# Reshaping a nanobody against a VapC family toxin

The surface covered by this nanobody was largely helical, with hydrophobic side chains set among charged ones and a loop running along one edge. It belongs to a type II toxin-antitoxin system VapC family toxin from a Candidatus Woesearchaeota archaeon. All structures and changes in binding described here were predicted by computation, and none was checked experimentally.

Target sequence: MRYCLDSNVIIDMFRGETAIKAKLESMEHYCITPVVLCELFKGAYAAQGKDEAIKLVEAFLHSAELLEFNEHACRLFGQRYASLKQKGKTTQESDLMIACTALSHNCILVTRNTKDFVNVQGLRVISV

Starting nanobody: EVQLVESGGGLVQAGGSLRLSCVASGITLNSPLNAWYRQPPGNERDWVATILVKKPRYADSVKGRFTVSRDNAKNTLYLQMNSLEPEDTATYYCWDANNMIWGQGTLVTVSS

Computed backbone of the complex, before any changes:
């Protein structure tokens, strides 16, 4: 089973949150999306102690699978975007890209807030 | 007085084994991520192995030969190195991601 981690899960794990670390211990395979990786580097390059923050992101990436935002994910993005718009619902496009990448790879999305993803049909989401 | 201290390096013949230890003081190695890096003579420091929340990962050059582990009771990170090759000659460094600190390094020399 592959577990796709969103940015806040990764950030809070490194901040030392014991409950998140304990839940992540039960997960066998960590994945991230390109959008999440962009968010991590954006934070690292803006950080006080930039060189150390970048090394942390690089070290984490050695231990996680970087999922491809492939054609299947892009098709899912279009389908889910149109469905949400038809229902008068909005979501940030970056969150939808994360969700559709995880969905296209049959990953479980791991998040701090499941409500950001509740409207993405077919996506399995768990809270930590 | 926070520090990581590596030990277990030395001279070994090709095909041999060594076990490196990295003992932490002033912090707990209950970090979500710890790693081993190595610096060959005259070269840059390269990634060797990571342990992230009990999950080990390895550089391609050491897969199947090296094993990383962590003993929380002893506050120690280990690197078991088997089937050593002359190309493994380097100073080996322990790293703790949460505190962003390095050890002093331990020299491993593999003779042919």
């Amino acid at each position: 089973m592959r577990y796709c981690l969103d940015s806040n899960v990764i950030i809070d794990m490194f901040r030392g949150e014991t409950a998140i670390k304990a839940k992540l211990e039960s997960m066998e395979h960590y994945c991230i999306t390109p959008v999440v990786l962009c968010e991590l580097f954006k934070g690292a390059y803006a950080a006080q102690g930039k060189d150390e923050a970048i090394k942390l992101v690089e070290a984490f990436l050695h231990s996680a699978e970087l999922l491809e935002f492939n054609e299947h994910a892009c098709r899912l993005f279009g389908q889910r975007y149109a469905s949400l718009k038809q229902k008068g619902k909005t979501t940030q496009e970056s969150d939808l890209m994360i969700a559709c990448t995880a969905l296209s790879h049959n990953c479980i999305l791991v998040t701090r807030n499941t409500k950001d993803f509740v409207n993405v049909q077919g996506l399995r989401v768990i809270s930590v | 007085e926070v520090q990581l201290v590596e030990s277990g390096g030395g001279l070994v013949q090709a095909g041999g084994s060594l076990r490196l230890s990295c003992v932490a003081s002033g912090i707990t190695l209950n970090s979500p991520l710890n790693a081993w890096y190595r610096q060959p003579p005259g070269n840059e420091r390269d990634w060797v192995a990571t342990i992230l929340v009990k999950k080990p990962r390895y550089a391609d050059s050491v897969k199947g030969r090296f094993t990383v582990s962590r003993d929380n009771a002893k506050n120690t990170l280990y690197l078991q190195m088997n089937s050593l090759e002359p190309e493994d000659t380097a100073t080996y460094y322990c790293w703790d991601a949460n505190n962003m600190i390095w050890g002093q390094g331990t020299l491993v020399t593999v003779s042919s």

Residues are numbered sequentially along each chain, with no antibody numbering scheme. At the outset, the nanobody's CDR1 lay against the target's Met13 and Phe14, and CDR2 reached from Leu24 and Glu25 across Tyr30 to Phe60 and Ser63. CDR3 met the helix bearing Glu52, Lys55 and Ala59, while framework Trp47 and Trp102 touched the target's His62 and Lys55, respectively. Each trial modified the template, meaning the best design up to that point, and was compared with it.

## Trial 1: T50A and L52Y

The variant with T50A and L52Y, both in CDR2, was predicted to lose a great deal of strength against the template. Thr50 had only grazed the target's Ala59, His62 and Ser63, whereas Leu52 had nestled among Met13, Tyr30, Phe60 and Ser63. The variant could not be placed reliably, so its contacts were unknown. A rigid, hydroxyl-bearing ring may have suited that mostly hydrophobic site poorly, although T50A could also have contributed. Neither substitution was kept.

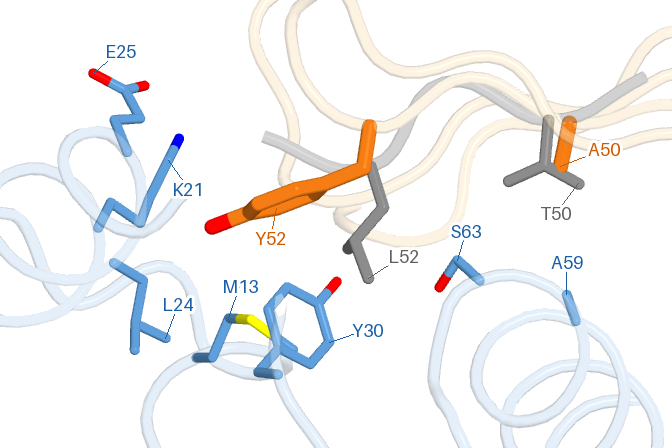
L52Y and T50A near the target's Met13, Tyr30, Ala59 and Ser63, with old side chains in gray, new ones in orange and target residues in blue. Only one of the repeated predictions is pictured each time, with dashes for its possible hydrogen bonds; the text goes by what most predictions agree on, which may be fewer bonds.

## Trial 2: V53Y, R57K and A97L

V53Y and R57K in CDR2, with A97L in CDR3, probably made little difference to predicted binding. Tyr53 kept valine's contacts with the target's Leu24 and Glu25 and extended to Met13 and Lys21, while Lys57 lay against Ser63 as arginine had. Leu97 settled onto Phe14 and Leu56, which alanine had only brushed, and the nanobody's Trp95 also reached Leu56. However, its Pro32 and Leu33 both came off Phe14, and Lys54 lost its packing on Glu25. Gains and losses may have cancelled, and the template stayed.

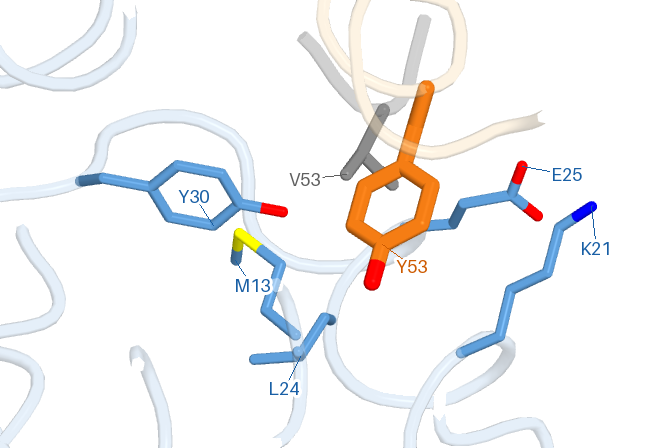
V53Y beside the target's Met13, Lys21, Leu24 and Glu25.

## Trial 3: V53I and R57K

In silico, the affinity of the variant with V53I and R57K improved over the template. Like tyrosine, Ile53 added the target's Met13 and Lys21 to Leu24 and Glu25. Lys57 stayed on Ser63, and the nanobody's Trp95 again reached Leu56, but this time CDR1 held on to Phe14. A slightly longer aliphatic side chain plausibly covered more nonpolar surface, including the stems of the charged residues, though its effect was not separated from that of R57K. Both substitutions entered the template.

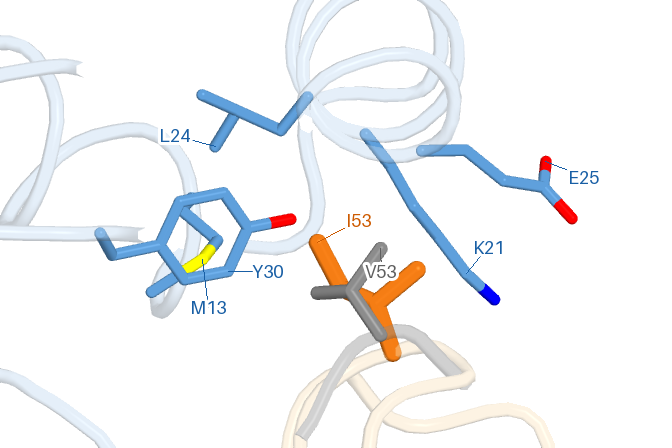
V53I beside the target's Met13, Lys21, Leu24 and Glu25.

## Trial 4: S31Q and L52I

With S31Q in CDR1 and L52I in CDR2, the modelled interaction was severely undermined. Ser31 had made no consistent contact, and glutamine merely skimmed the target's Gly16. Ile52 touched the same Met13, Tyr30, Phe60 and Ser63 as leucine, so the contacts did not explain the loss. Isoleucine branches closer to the backbone and may have fitted less comfortably, but Gln31 could not be excluded. Both were discarded.

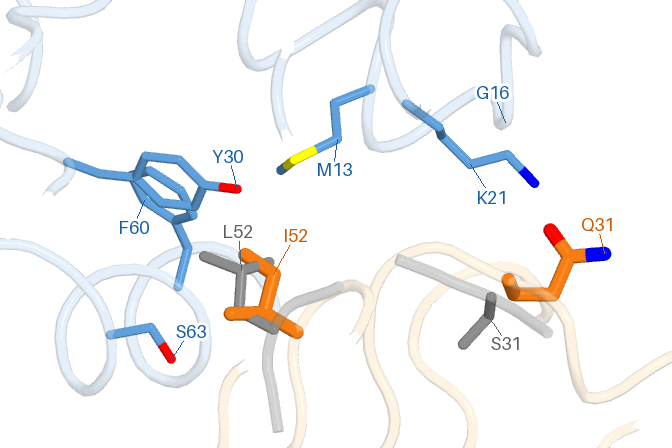
L52I and S31Q with the target's Met13, Gly16, Tyr30, Phe60 and Ser63.

## Trial 5: I53L and K55Q

In the variant with I53L and K55Q, both in CDR2, predicted recognition of the target was better than in the template. Leu53 retained isoleucine's partners and also reached the target's Tyr30. The nanobody's Lys55 had hydrogen-bonded to the backbone of Glu25 and Met27; glutamine bonded to that of Met27 and Glu28, still resting against Glu28 and Tyr30. An amide can both donate and accept hydrogen bonds, which may suit an exposed loop backbone. Either substitution could have supplied the gain, and both were carried forward.

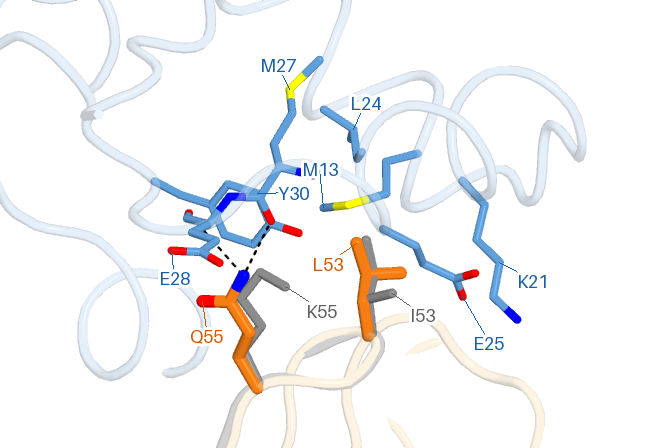
I53L and K55Q near the target's Leu24, Glu25, Met27, Glu28 and Tyr30.

## Trial 6: P32L, L52Q and L53W

The variant combining P32L in CDR1 with L52Q and L53W in CDR2 was computed to bind far more weakly than the template. All three original residues had touched the target's Met13, with Pro32 also on Phe14 and both leucines on Tyr30. No trustworthy arrangement of the complex emerged. A polar amide at 52 and a bulky indole at 53 could each have disrupted this hydrophobic cluster, as could the change at 32. The template was retained.

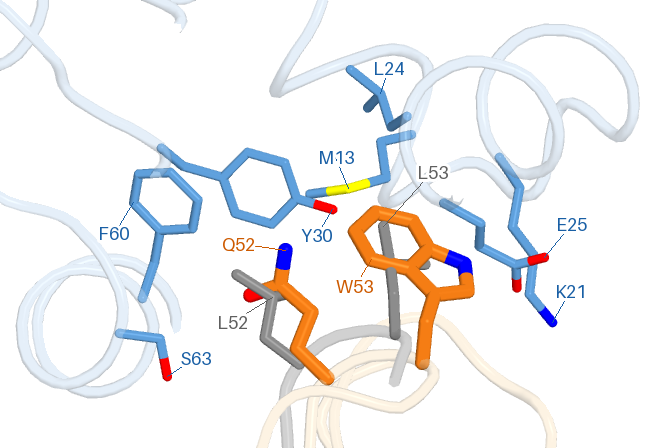
L53W and L52Q, laid onto the earlier design's pose, near the target's Met13, Leu24, Tyr30 and Phe60.

## Trial 7: P32S, K57R and W95D

P32S, K57R and W95D, one in each CDR, probably impaired predicted binding greatly. Ser32 gave up proline's contacts with the target's Met13 and Phe14. Asp95 made no lasting contact where tryptophan had covered Lys55, Leu56 and Ala59, and the nanobody's Trp102 left Lys55 too. Arg57 added His62 to Ser63, but this apparently could not offset exchanging nonpolar side chains for small polar ones. None was adopted.

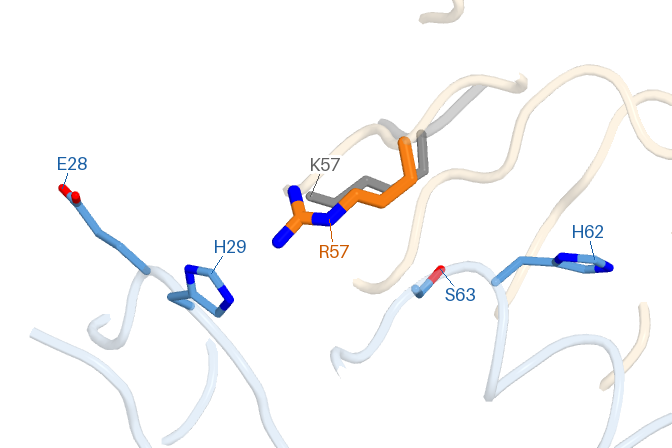
K57R near the target's Glu28, His29, His62 and Ser63.

## Trial 8: N30R and L33V

With N30R and L33V in CDR1, computed affinity declined sharply relative to the template. Arg30 preserved asparagine's backbone hydrogen bond to the target's Lys21, though it brought a positive charge near that lysine. Leu33 had spanned Phe14, Ala59 and Phe60, whereas the shorter valine met only Leu56. Losing the aromatic partners was a plausible cause, with charge repulsion another possibility. The template stayed.

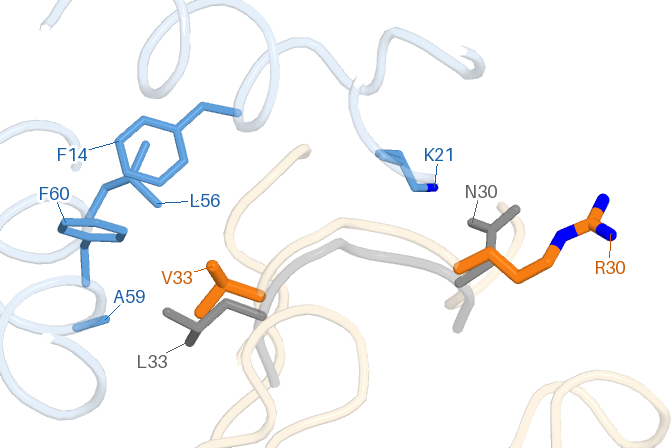
L33V and N30R with the target's Phe14, Lys21, Leu56, Ala59 and Phe60.

## Trial 9: K54R, Q55R and K57R

With K54R, Q55R and K57R in CDR2, the predicted interaction was weakened. Arg54 and Arg57 simply reproduced the lysines' contacts with the target's Glu25 and Ser63. Arg55 added a hydrogen bond to the Glu25 backbone but lost glutamine's packing on Tyr30. Despite the nearby glutamates, none of the arginines formed a salt bridge, and the lost ring contact may have outweighed the extra bond. All three were dropped.

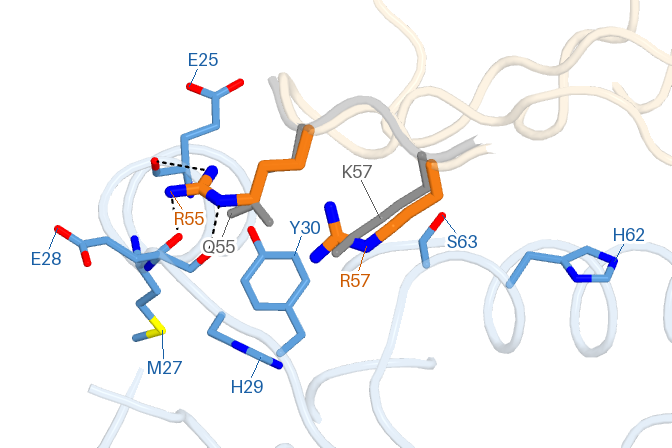
Q55R and K57R near the target's Glu25, Met27, Glu28, Tyr30 and Ser63.

## Trial 10: W95M and M100F

In the variant with W95M and M100F in CDR3, modelled recognition was about equal to that of the template. Met95 only brushed the target's Ala59, surrendering tryptophan's hold on Lys55 and Leu56, and the nanobody's Trp102 lost Lys55. Phe100 kept methionine's contact with Glu52 and added Leu56. The new ring may have compensated for the one removed, suggesting some freedom in how this helix was covered. The template was unchanged.

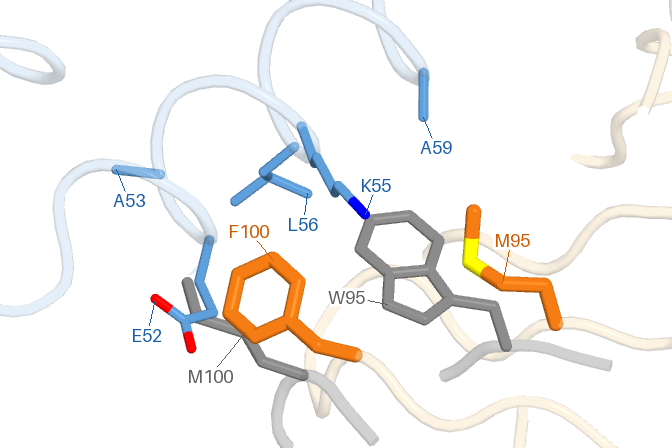
M100F and W95M along the target's Glu52, Lys55, Leu56 and Ala59.

## Trial 11: N30D and L33F

The variant with N30D and L33F in CDR1 was predicted to fall far below the template in strength. Asp30 maintained the backbone hydrogen bond to the target's Lys21. Phe33 added Leu56 to leucine's Phe14, Ala59 and Phe60, but the nanobody's Leu53 lost Met13. The larger ring may have nudged CDR2 out of place, although the contacts hardly accounted for so large a drop. Neither was kept.

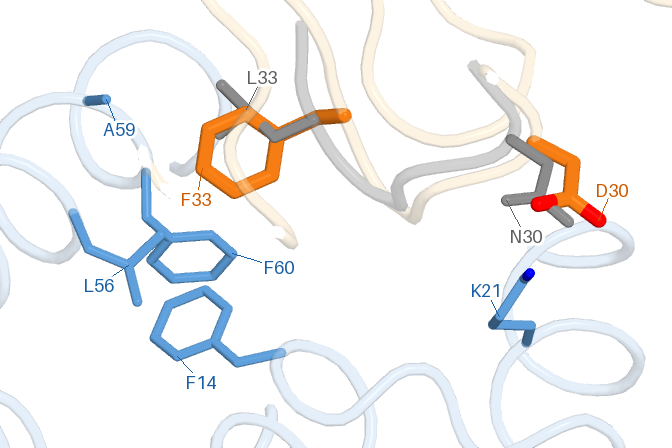
L33F and N30D with the target's Phe14, Lys21, Leu56, Ala59 and Phe60.

## Trial 12: T50D and M100K

T50D in CDR2 and M100K in CDR3 probably did considerable harm to predicted binding. Where threonine had made only glancing contact, Asp50 hydrogen-bonded to the target's His62 and Ser63. The nanobody's Trp47 also gained a bond to His62, and Trp95 and Trp102 to Glu52. Yet Lys100 lost methionine's contact with Glu52, and Leu33 came off Phe60. The new bonds may not have repaid the lost packing and the cost of stripping water from a carboxylate. The template stayed.

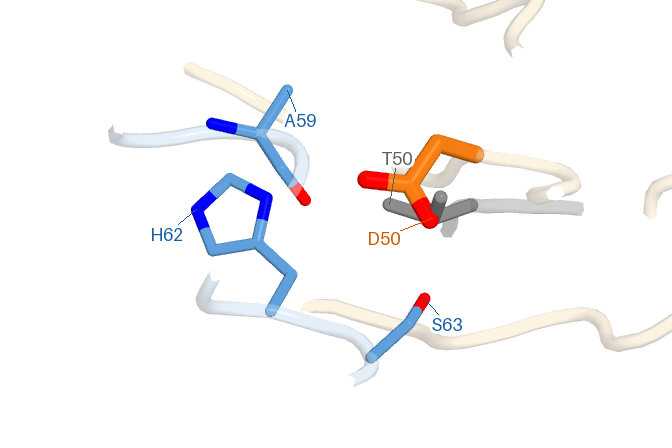
T50D beside the target's Ala59, His62 and Ser63.

## Trial 13: P32M and M100K

In silico, affinity with P32M in CDR1 and M100K in CDR3 declined relative to the template. Met32 kept the target's Met13 and reached Gly16 and Lys21, but abandoned Phe14. Lys100 only skimmed Glu52 and Leu56, forming no salt bridge where methionine had packed on Glu52. Framework Tyr37 gained a contact with the target's Lys55, apparently too little to compensate. Both substitutions were set aside.

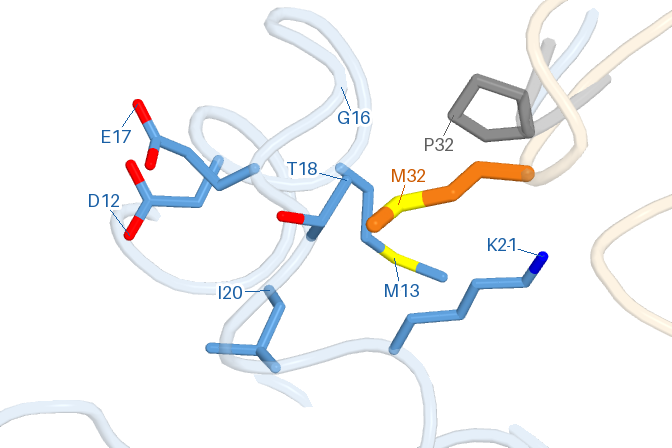
P32M near the target's Met13, Gly16 and Lys21.

## Trial 14: N30S, S31D and P32I

With N30S, S31D and P32I in CDR1, the computed interaction was reinforced. Ser30 lost the backbone hydrogen bond to the target's Lys21, but Asp31 formed a salt bridge with that lysine, where serine had made no regular contact. Ile32 kept both Met13 and Phe14 and added Lys21, while the nanobody's Leu53 slipped off Tyr30. Pairing the lysine's charge while preserving the hydrophobic contacts plausibly explained the gain, though no substitution was isolated. All three joined the template.

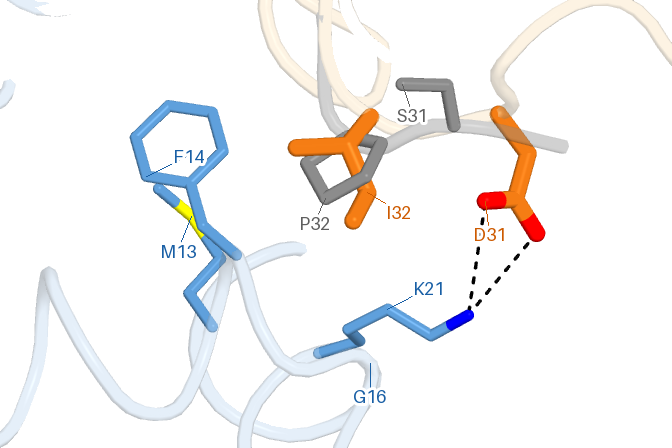
P32I and S31D beside the target's Met13, Phe14 and Lys21.

## Trial 15: D31Y and Q55R

In the variant with D31Y in CDR1 and Q55R in CDR2, predicted recognition was much poorer than in the template. Tyr31 only grazed the target's Lys21, losing the salt bridge. In this template Gln55 had bonded to the Met27 backbone and both packed against and bonded to Tyr30; arginine engaged only Glu28. The nanobody's Leu53 regained Tyr30 but lost Met13. Losing both polar anchors probably contributed, and neither substitution was retained.

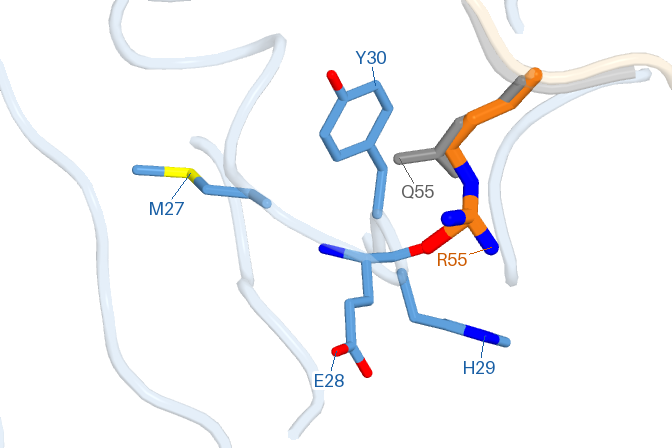
Q55R beside the target's Met27, Glu28, His29 and Tyr30.

## Trial 16: I32P and L52Y

The variant with I32P in CDR1 and L52Y in CDR2 was expected to bind far more weakly than the template. Ile32 had covered the target's Met13, Phe14 and Lys21, and Leu52 its usual hydrophobic site, but the variant had no dependable placement. Because earlier templates had accommodated Pro32, and the other Tyr52 variant had also lacked a reliable placement, tyrosine was the stronger suspect. The template stood.

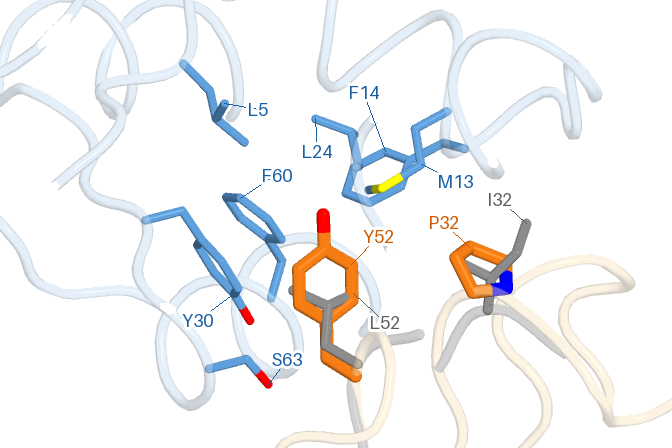
L52Y and I32P near the target's Met13, Phe14, Tyr30 and Phe60.

## The final design

The best design came from trial 14 and carried N30S, S31D, P32I, V53L, K55Q and R57K. It was predicted to bind far better than the starting nanobody, with a confidently modelled interface.

Final nanobody: EVQLVESGGGLVQAGGSLRLSCVASGITLSDILNAWYRQPPGNERDWVATILLKQPKYADSVKGRFTVSRDNAKNTLYLQMNSLEPEDTATYYCWDANNMIWGQGTLVTVSS

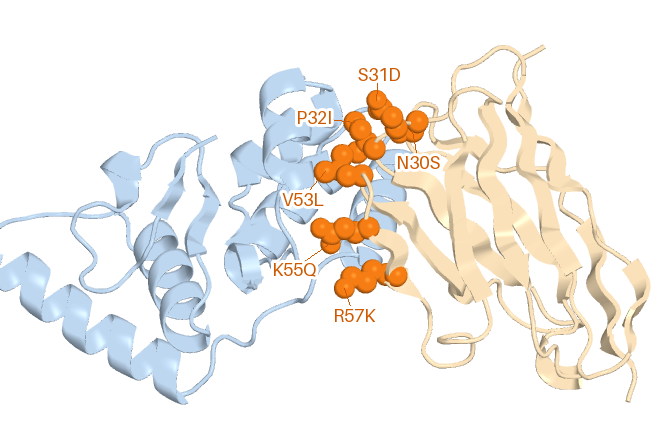
The whole final complex, with the target in pale blue, the nanobody in pale orange and side chains that differ from the start as orange spheres.

## What this target wants from a binder

The predictions favored an aliphatic core: nanobody Ile32 and Leu33 on the target's Phe14 and its neighbours, Leu52 among Met13, Tyr30 and Phe60, and Leu53 across Met13, Lys21, Leu24 and Glu25. Every variant that replaced Leu33 or Leu52 fared far worse, although each also carried other substitutions.

Around that core, they favored specific polar partners: Asp31 for the target's Lys21, Gln55 for the Met27 backbone and Tyr30, and neutral Thr50, which hydrogen-bonded to Ser63 in the final model. Lysines at 54 and 57 lay against Glu25 and Ser63. The helix from Glu52 to Ala59 appeared to prefer large nonpolar side chains, supplied by the nanobody's Trp95 and Met100 with framework Trp102, while Trp47 covered His62.

With the same caution about combined substitutions, the predictions argued against aromatic rings at nanobody positions 33 and 52, arginine at 55, and charged residues at 50, 95 and 100. Extra hydrogen bonds did not rescue variants that lost packing on the target's Tyr30 or Phe60.